The target was a cupin from Woeseia sp., possibly a single domain of the protein.

Target sequence: MKDHIKKASNYEEFWTEERCFIREFVNTKTISDFSLAQSRVEPSVTTQLHKLSVDEWYTILRGTGLIEIGNRKAQPVQPGDIIQITAGTSQRITNSGNEDLIFLCICRPRFTPDCYASLED

Starting nanobody, numbered sequentially along the chain: QVQLVESGGGLVQAGGSLRLSCAVSGRTSNIQYLGWFRQAPGKEREFVAGIEVALGRTYVADSAKGRFTISRDNAKNSVYLQMDSLKPEDTALYYCAAYYKEEDEDDGTQTSYTYWGQGTQVTVSS

Co-folded model of the target and the binder:
Amino acid sequence: MKDHIKKASNYEEFWTEERCFIREFVNTKTISDFSLAQSRVEPSVTTQLHKLSVDEWYTILRGTGLIEIGNRKAQPVQPGDIIQITAGTSQRITNSGNEDLIFLCICRPRFTPDCYASLED
Amino acid sequence: QVQLVESGGGLVQAGGSLRLSCAVSGRTSNIQYLGWFRQAPGKEREFVAGIEVALGRTYVADSAKGRFTISRDNAKNSVYLQMDSLKPEDTALYYCAAYYKEEDEDDGTQTSYTYWGQGTQVTVSS
């Protein structure tokens, strides 16, 4: 692994079953102890209710949201807030504002497709 | 390094069906997601259906849920979109897309690209 700068414009978005746009910055077999991605949720969208088999942190960069974690009451979040979600805990976030909700996602260990389970049918 | 060629579009009456095909060639082993998008005149391109390649898990946009089915034939390197119960609002240019990710295992860098086909027209008459 060597030092370099990852320019966001070099990473394309893709749409996922989570109902958001994802841009992955770090998610490789070489760096497997965590992953780093950016999520973009359009106004009024609620992401798919799901759980991961890995730990996850959201860091809110822009916009406002309403986060639901496990059996907790829905809670507002804003730029600068950090949301910690342990493996196995249900989650979804709603963009409660008028602009895109943008947050970073860190998974430990790295996100792989098999860690994701939808809780919607 | 990835080429996508769509086929199967055409004119169909409301309530009818069409099956779109996408032939995928080139360096296919690094494709992480395959999908269909569509663009109607004057509108932004929108997601229709996708496949996560590693596990074969499929997902469909709300507008197409219950009507469209995406599938993949690995032996033929082909992706299909079965469209049933078509409506006039499904009229659009339909694109096949592939999300490609390449890792350099020695230094942990990665790059990603989205490859697009040229599109196939679907027109649904009332």

All structures and outcomes here came from computational predictions of the interface, not from measurements.

The first design was p.Glu52Asp/p.Tyr99Thr. In the starting nanobody, which served as the parent, CDR2 Glu52 lay against target Pro113 and CDR3 Tyr99 against target Phe14. The variant was predicted to bind far less avidly than the parent. It could not be placed reliably on the target, perhaps because both shorter side chains fell short of their partners.

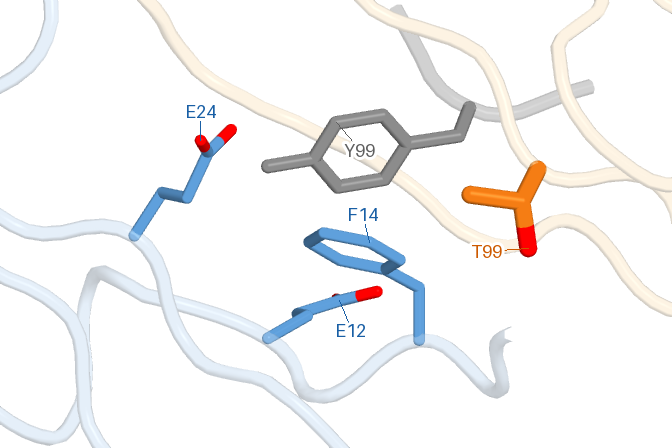
p.Tyr99Thr near target Glu12, Phe14 and Glu24, with the old side chain gray, the new one orange and target residues blue. Only one of the repeated predictions is pictured each time, with dashes for its possible hydrogen bonds; only those that persist from model to model count as bonds in the text.

In p.Tyr59Ser/p.Asp106Glu, CDR2 Tyr59 had covered target Trp15, Thr16 and Glu17 and hydrogen-bonded to the Trp15 backbone, while CDR3 Asp106 had made a backbone hydrogen bond with target Met1. Predicted affinity fell. Ser59 reached only target Glu17, Glu106 grazed Met1, and binder Glu105 lost its bond to target Thr30. Serine was probably too short to stand in for the ring.

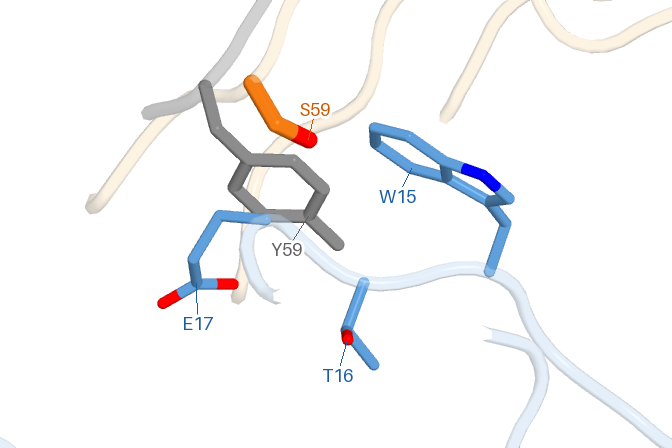
p.Tyr59Ser beside target Trp15, Thr16 and Glu17.

The design p.Glu105Gly/p.Asp106Tyr altered CDR3 neighbors whose backbones had bonded to target Thr30 and Met1, respectively. It greatly weakened the modelled interaction. No dependable pose emerged, though a flexible glycine beside a bulky ring may have unsettled the loop.

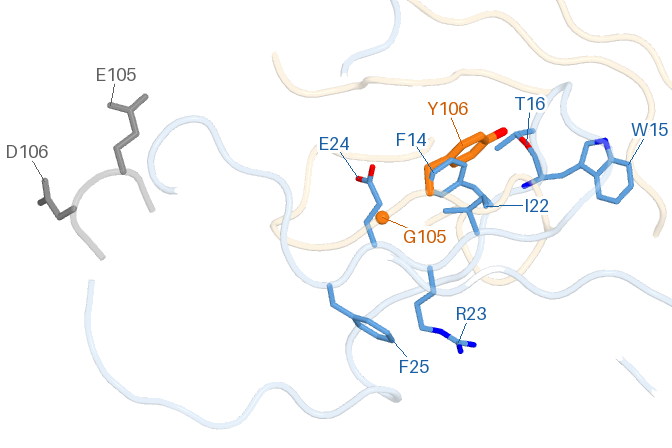
p.Glu105Gly/p.Asp106Tyr laid onto the parent's pose, with target Phe14 to Thr16 and Ile22 to Phe25.

With p.Tyr99Trp/p.Asp107Asn, the replaced CDR3 residues had rested on target Phe14 and Lys2, respectively. This variant was expected to bind more strongly and became the parent. Trp99 kept the Phe14 contact and hydrogen-bonded to the target Glu12 backbone, whereas Asn107 only brushed the target's N-terminus. Binder Tyr33 also reached target Thr16, and binder Gln110 and Thr111 bonded to target Lys6. The indole, offering a broad face and an NH donor, plausibly helped, although it was not tested alone.

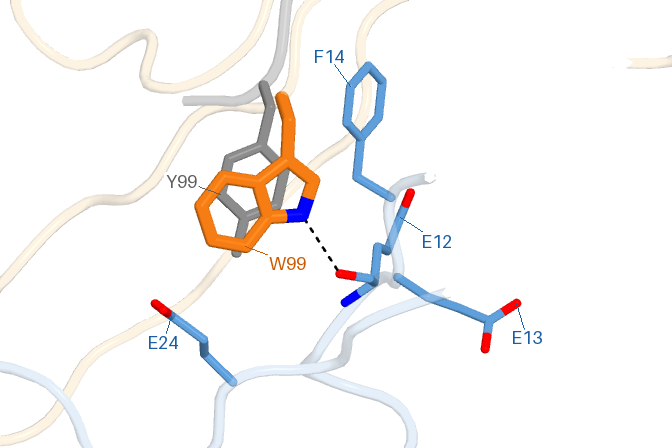
p.Tyr99Trp among target Glu12, Glu13, Phe14 and Glu24.

In p.Leu55Pro/p.Gly108Phe, CDR2 Leu55 had touched target Pro113 and Asp114, and the backbone of CDR3 Gly108 had bonded to target Thr28. The pair seemed to hurt predicted binding badly, and the model found no convincing placement. Proline restricts the backbone and phenylalanine needs room that glycine does not, so either could have distorted its loop.

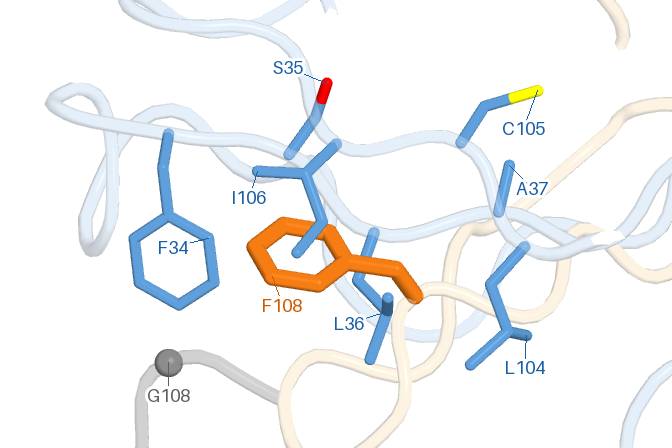
p.Gly108Phe laid onto the parent's pose, with target Phe34 to Ala37 and Leu104 to Ile106.

The replacements p.Asp106Ser/p.Tyr113Arg involved CDR3 residues that only skimmed target Met1 and Glu12, respectively. This binder was predicted to bind about as avidly as the parent, which was retained. Ser106 stayed marginal and Arg113 leaned on Glu12 without a salt bridge. Lost bonds from binder Thr111 to target Lys6 and binder Thr114 to target Glu12 may have offset that contact.

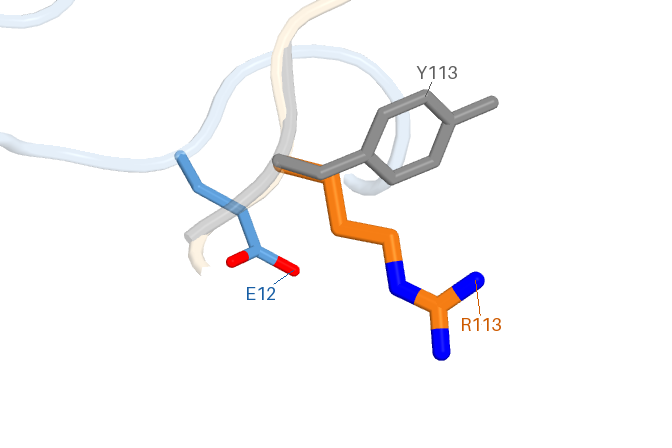
p.Tyr113Arg beside target Glu12.

The design p.Tyr59Asn/p.Gly108Asn replaced the tyrosine spanning target Trp15 to Glu17 and the glycine bonded to target Thr28. Computed affinity dropped. Asn108 touched target Met1 and Ile31 and bonded to target Lys2 and Thr30, but Asn59 kept only target Glu17, with which binder Arg57 lost its salt bridge. Gains near the target's N-terminus apparently could not make up for losses around Trp15.

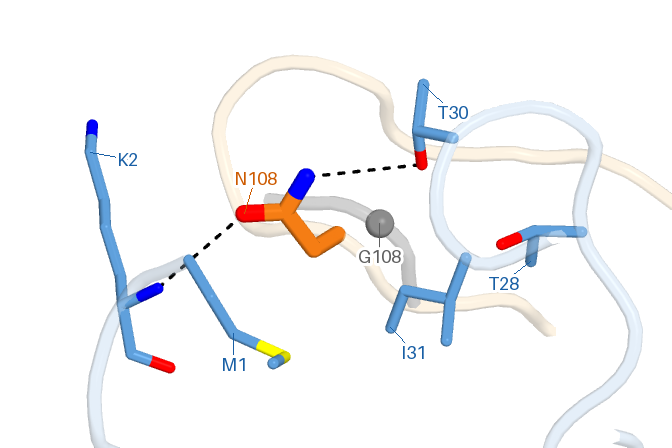
p.Gly108Asn among target Met1, Lys2, Thr28, Thr30 and Ile31.

In p.Tyr33Phe/p.Glu52Ile, CDR1 Tyr33 had sat against target Phe14 and Thr16, and Glu52 against target Pro113. The modelled interaction weakened. Ile52 still met Pro113, but Phe33 merely grazed target Trp15, against which binder Tyr59 no longer packed. The tyrosine hydroxyl may have helped position the ring, though Ile52 could also have been responsible.

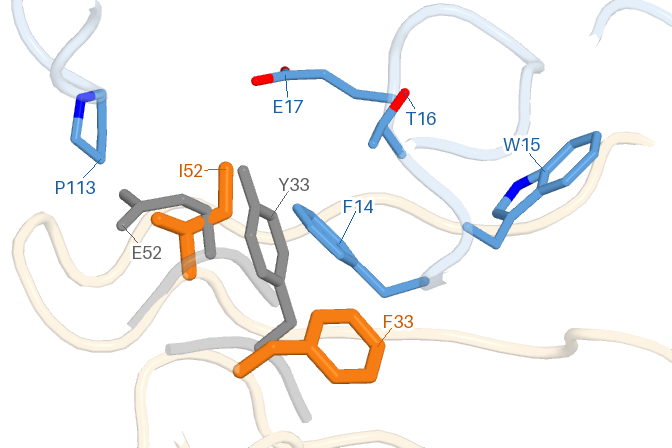
p.Tyr33Phe/p.Glu52Ile with target Phe14 to Glu17 and Pro113.

For p.Glu103Asp/p.Ser112Thr, CDR3 Glu103 had touched target Thr28 and bonded to the target Lys29 backbone, and CDR3 Ser112 had bonded to the target Glu12 backbone. The variant was expected to bind much less strongly. Its pose was too uncertain to explain why such conservative replacements cost so much.

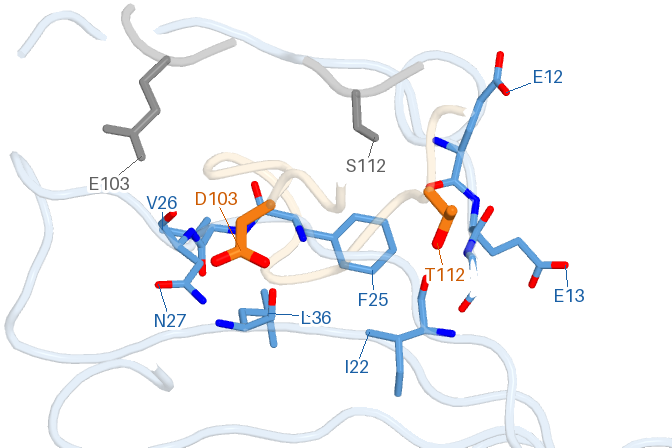
p.Glu103Asp/p.Ser112Thr laid onto the parent's pose, with target residues including Glu12 to Phe14 and Phe25 to Asn27.

The pair p.Glu52Ser/p.Ser112Lys again changed the residues meeting target Pro113 and Glu12. It appeared very harmful to predicted binding. The nanobody adopted a different pose, with Ser52 bonded to target Glu17 and Lys112 touching target Phe14 and forming a salt bridge with target Glu24. These contacts presumably did not compensate for leaving the earlier arrangement.

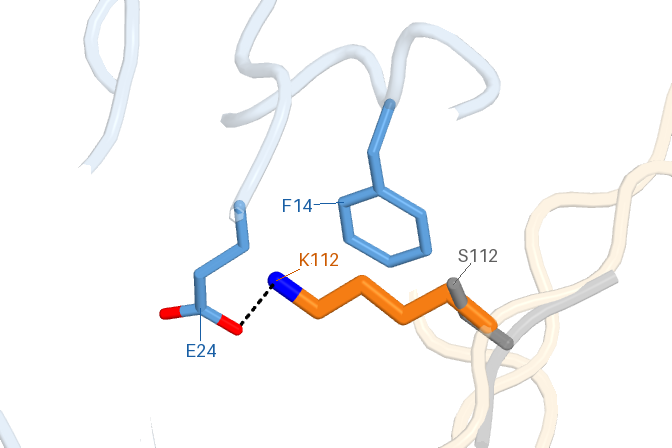
p.Ser112Lys near target Phe14 and Glu24, with the parent laid onto the variant's pose.

In p.Tyr33Arg/p.Trp99Tyr, both old residues had contacted target Phe14, with Tyr33 also on target Thr16 and Trp99 bonded to target Glu12. The binder was predicted to bind about as avidly as the parent and was not carried forward. Both new side chains kept Phe14, although Tyr99 touched Glu12 without the bond. Arg33 formed a salt bridge with target Glu17, while binder Arg57 lost its own. Arginine's long stem and positive tip seemed to suit this aromatic and acidic patch.

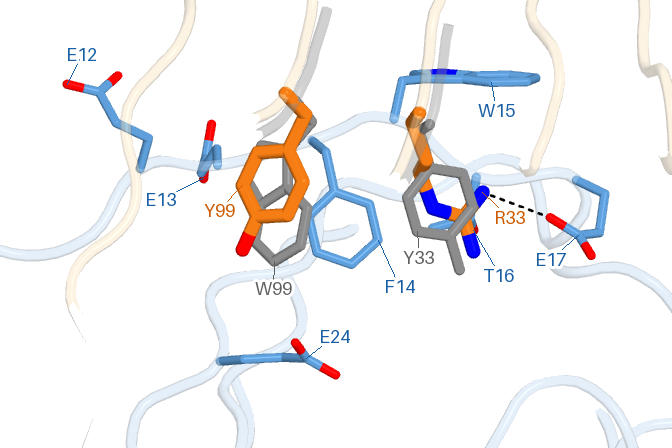
p.Tyr33Arg/p.Trp99Tyr with target Glu12 to Glu17 and Glu24.

The design p.Tyr33Asp/p.Thr111Ile replaced the ring on target Phe14 and Thr16 and the CDR3 hydroxyl bonded to target Lys6. Predicted affinity fell sharply. Ile111 met target Asn10 instead, and Asp33 made no lasting contact. A short acid was probably ill suited to covering Phe14, especially with target Glu17 nearby.

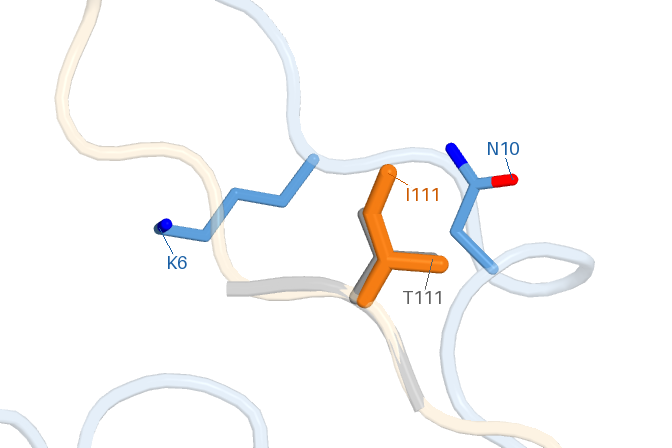
p.Thr111Ile near target Lys6 and Asn10.

With p.Tyr59Ser/p.Thr109Asn, the old residues had lain on target Trp15 to Glu17 and on target His4, respectively. The computed interaction weakened. Asn109 added a hydrogen bond to His4, but Ser59 again reached only Glu17, and the binder's bonds to target Lys6 disappeared. Tyr59 had now been shortened alongside three different replacements, always at a cost, suggesting that its reach mattered.

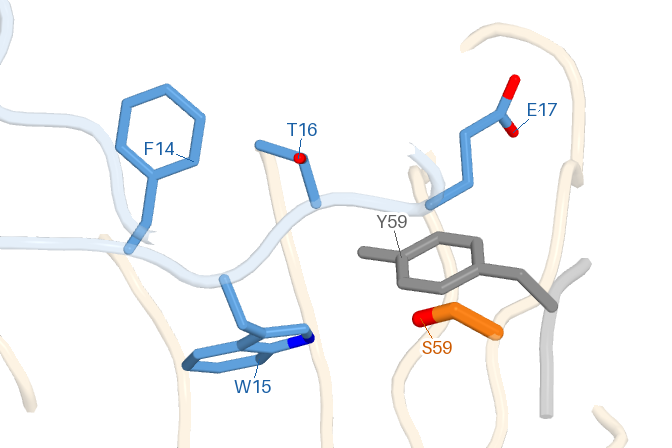
p.Tyr59Ser beside target Phe14 to Glu17.

In p.Tyr33Gly/p.Asp106Thr, Tyr33 had covered target Phe14 and Thr16, while Asp106 had scarcely met target Met1. The variant was expected to bind far less strongly. Thr106 remained peripheral, Gly33 held no stable contact, and both the binder Arg57 salt bridge and the bonds to target Lys6 were lost. The missing ring was the likelier cause, since position 106 had contributed little in the parent.

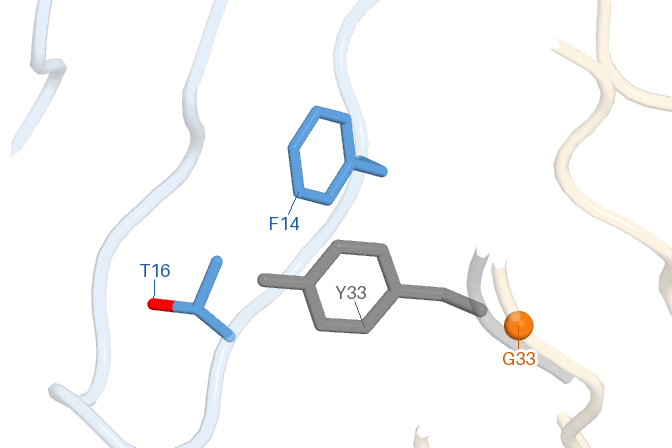
p.Tyr33Gly near target Phe14 and Thr16.

The pair p.Tyr33Asp/p.Thr114Val changed the same tyrosine and a CDR3 threonine bonded to target Glu12 through backbone and side chain. It looked very damaging to predicted binding. Asp33 again found no steady partner, Val114 touched Glu12 without bonding, and binder Trp99 also lost its bond to Glu12. Valine's lack of a hydroxyl may have compounded the loss of the ring.

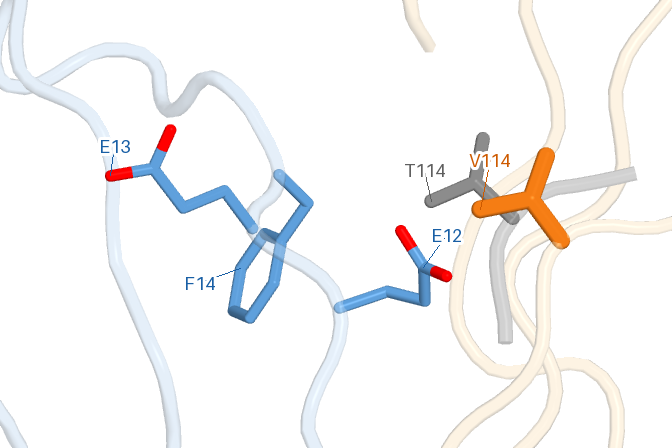
p.Thr114Val beside target Glu12, Glu13 and Phe14.

For p.Glu52Asn/p.Asp106Met, Glu52 had rested on target Pro113 and Asp106 had brushed target Met1. This binder was predicted to bind less avidly than the parent. Met106 gained nothing, Asn52 only skimmed target Glu17 and Pro113, and binder Tyr33 slipped off target Thr16. Glutamate's length and polar tip may both have mattered, since the nonpolar Ile52 had kept Pro113 in a design that also scored lower.

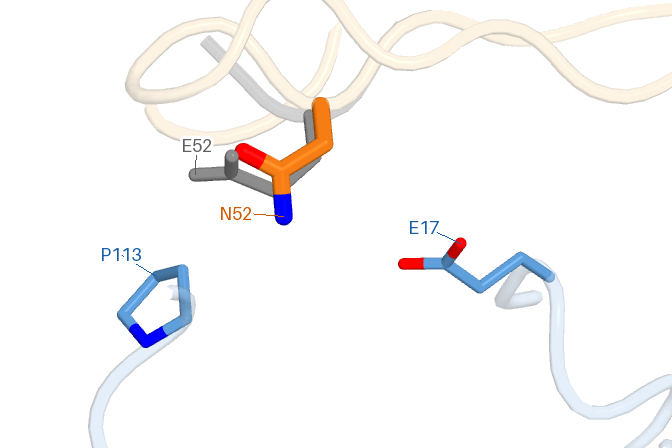
p.Glu52Asn near target Glu17 and Pro113.

In p.Thr109Ser/p.Ser112His, Thr109 had touched target His4 and Ser112 had bonded to the target Glu12 backbone. Predicted affinity rose, and both replacements were kept. Ser109 stayed on His4, while His112 settled against target Glu24. Binder Arg57 gained contact with target Tyr116 and binder Thr114 with target Phe14, although binder Thr111 lost its bond to target Lys6. The flat imidazole may have fitted here better than threonine or lysine, but its effect was not isolated.

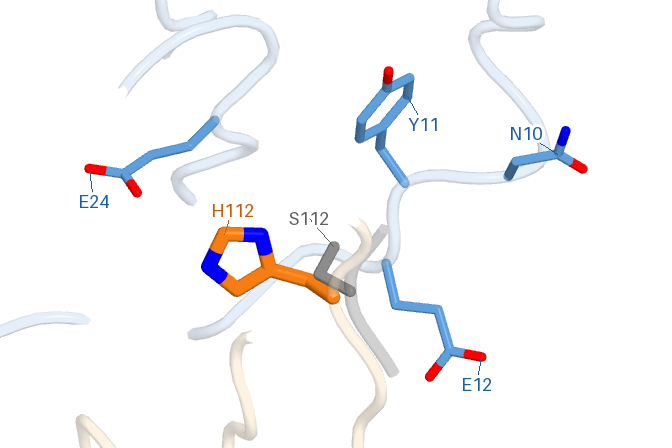
p.Ser112His among target Asn10, Tyr11, Glu12 and Glu24.

That design was the best overall, carrying p.Tyr99Trp/p.Asp107Asn/p.Thr109Ser/p.Ser112His and a confidently predicted interface.

Final sequence: QVQLVESGGGLVQAGGSLRLSCAVSGRTSNIQYLGWFRQAPGKEREFVAGIEVALGRTYVADSAKGRFTISRDNAKNSVYLQMDSLKPEDTALYYCAAWYKEEDEDNGSQTHYTYWGQGTQVTVSS

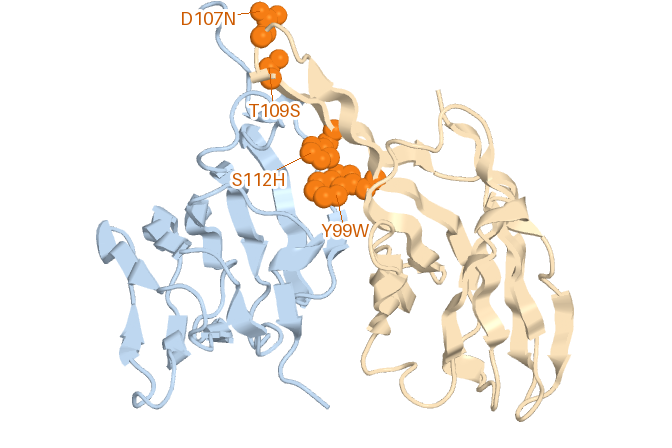
The whole final complex, with the target pale blue, the binder pale orange and side chains that differ from the start as orange spheres.

The predictions favored large side chains around the target strand holding Phe14 to Thr16. Binder position 33 did well with tyrosine and tolerated arginine, position 59 needed tyrosine's reach to the target Trp15 backbone, and position 99 suited an aromatic ring, with tryptophan in the best design. Framework Phe37 and Phe47 completed this patch, while binder Glu52 and Leu55 covered target Pro113.

Polar contacts surrounded it in the best model. Binder Arg57 and Lys101 paired with target Glu17 and Glu24, binder Thr114 bonded to target Glu12, and binder His112 lay against Glu24. Binder Glu103, Glu105 and Gln110 held the target stretch from Glu24 to Thr30.

The predictions disfavored aspartate or glycine at binder position 33, short side chains at 59, and every design that replaced Glu52 or Gly108. Extra bonds near the target's N-terminus did not rescue losses at the aromatic patch. Because replacements always came in pairs, these preferences remained inferences.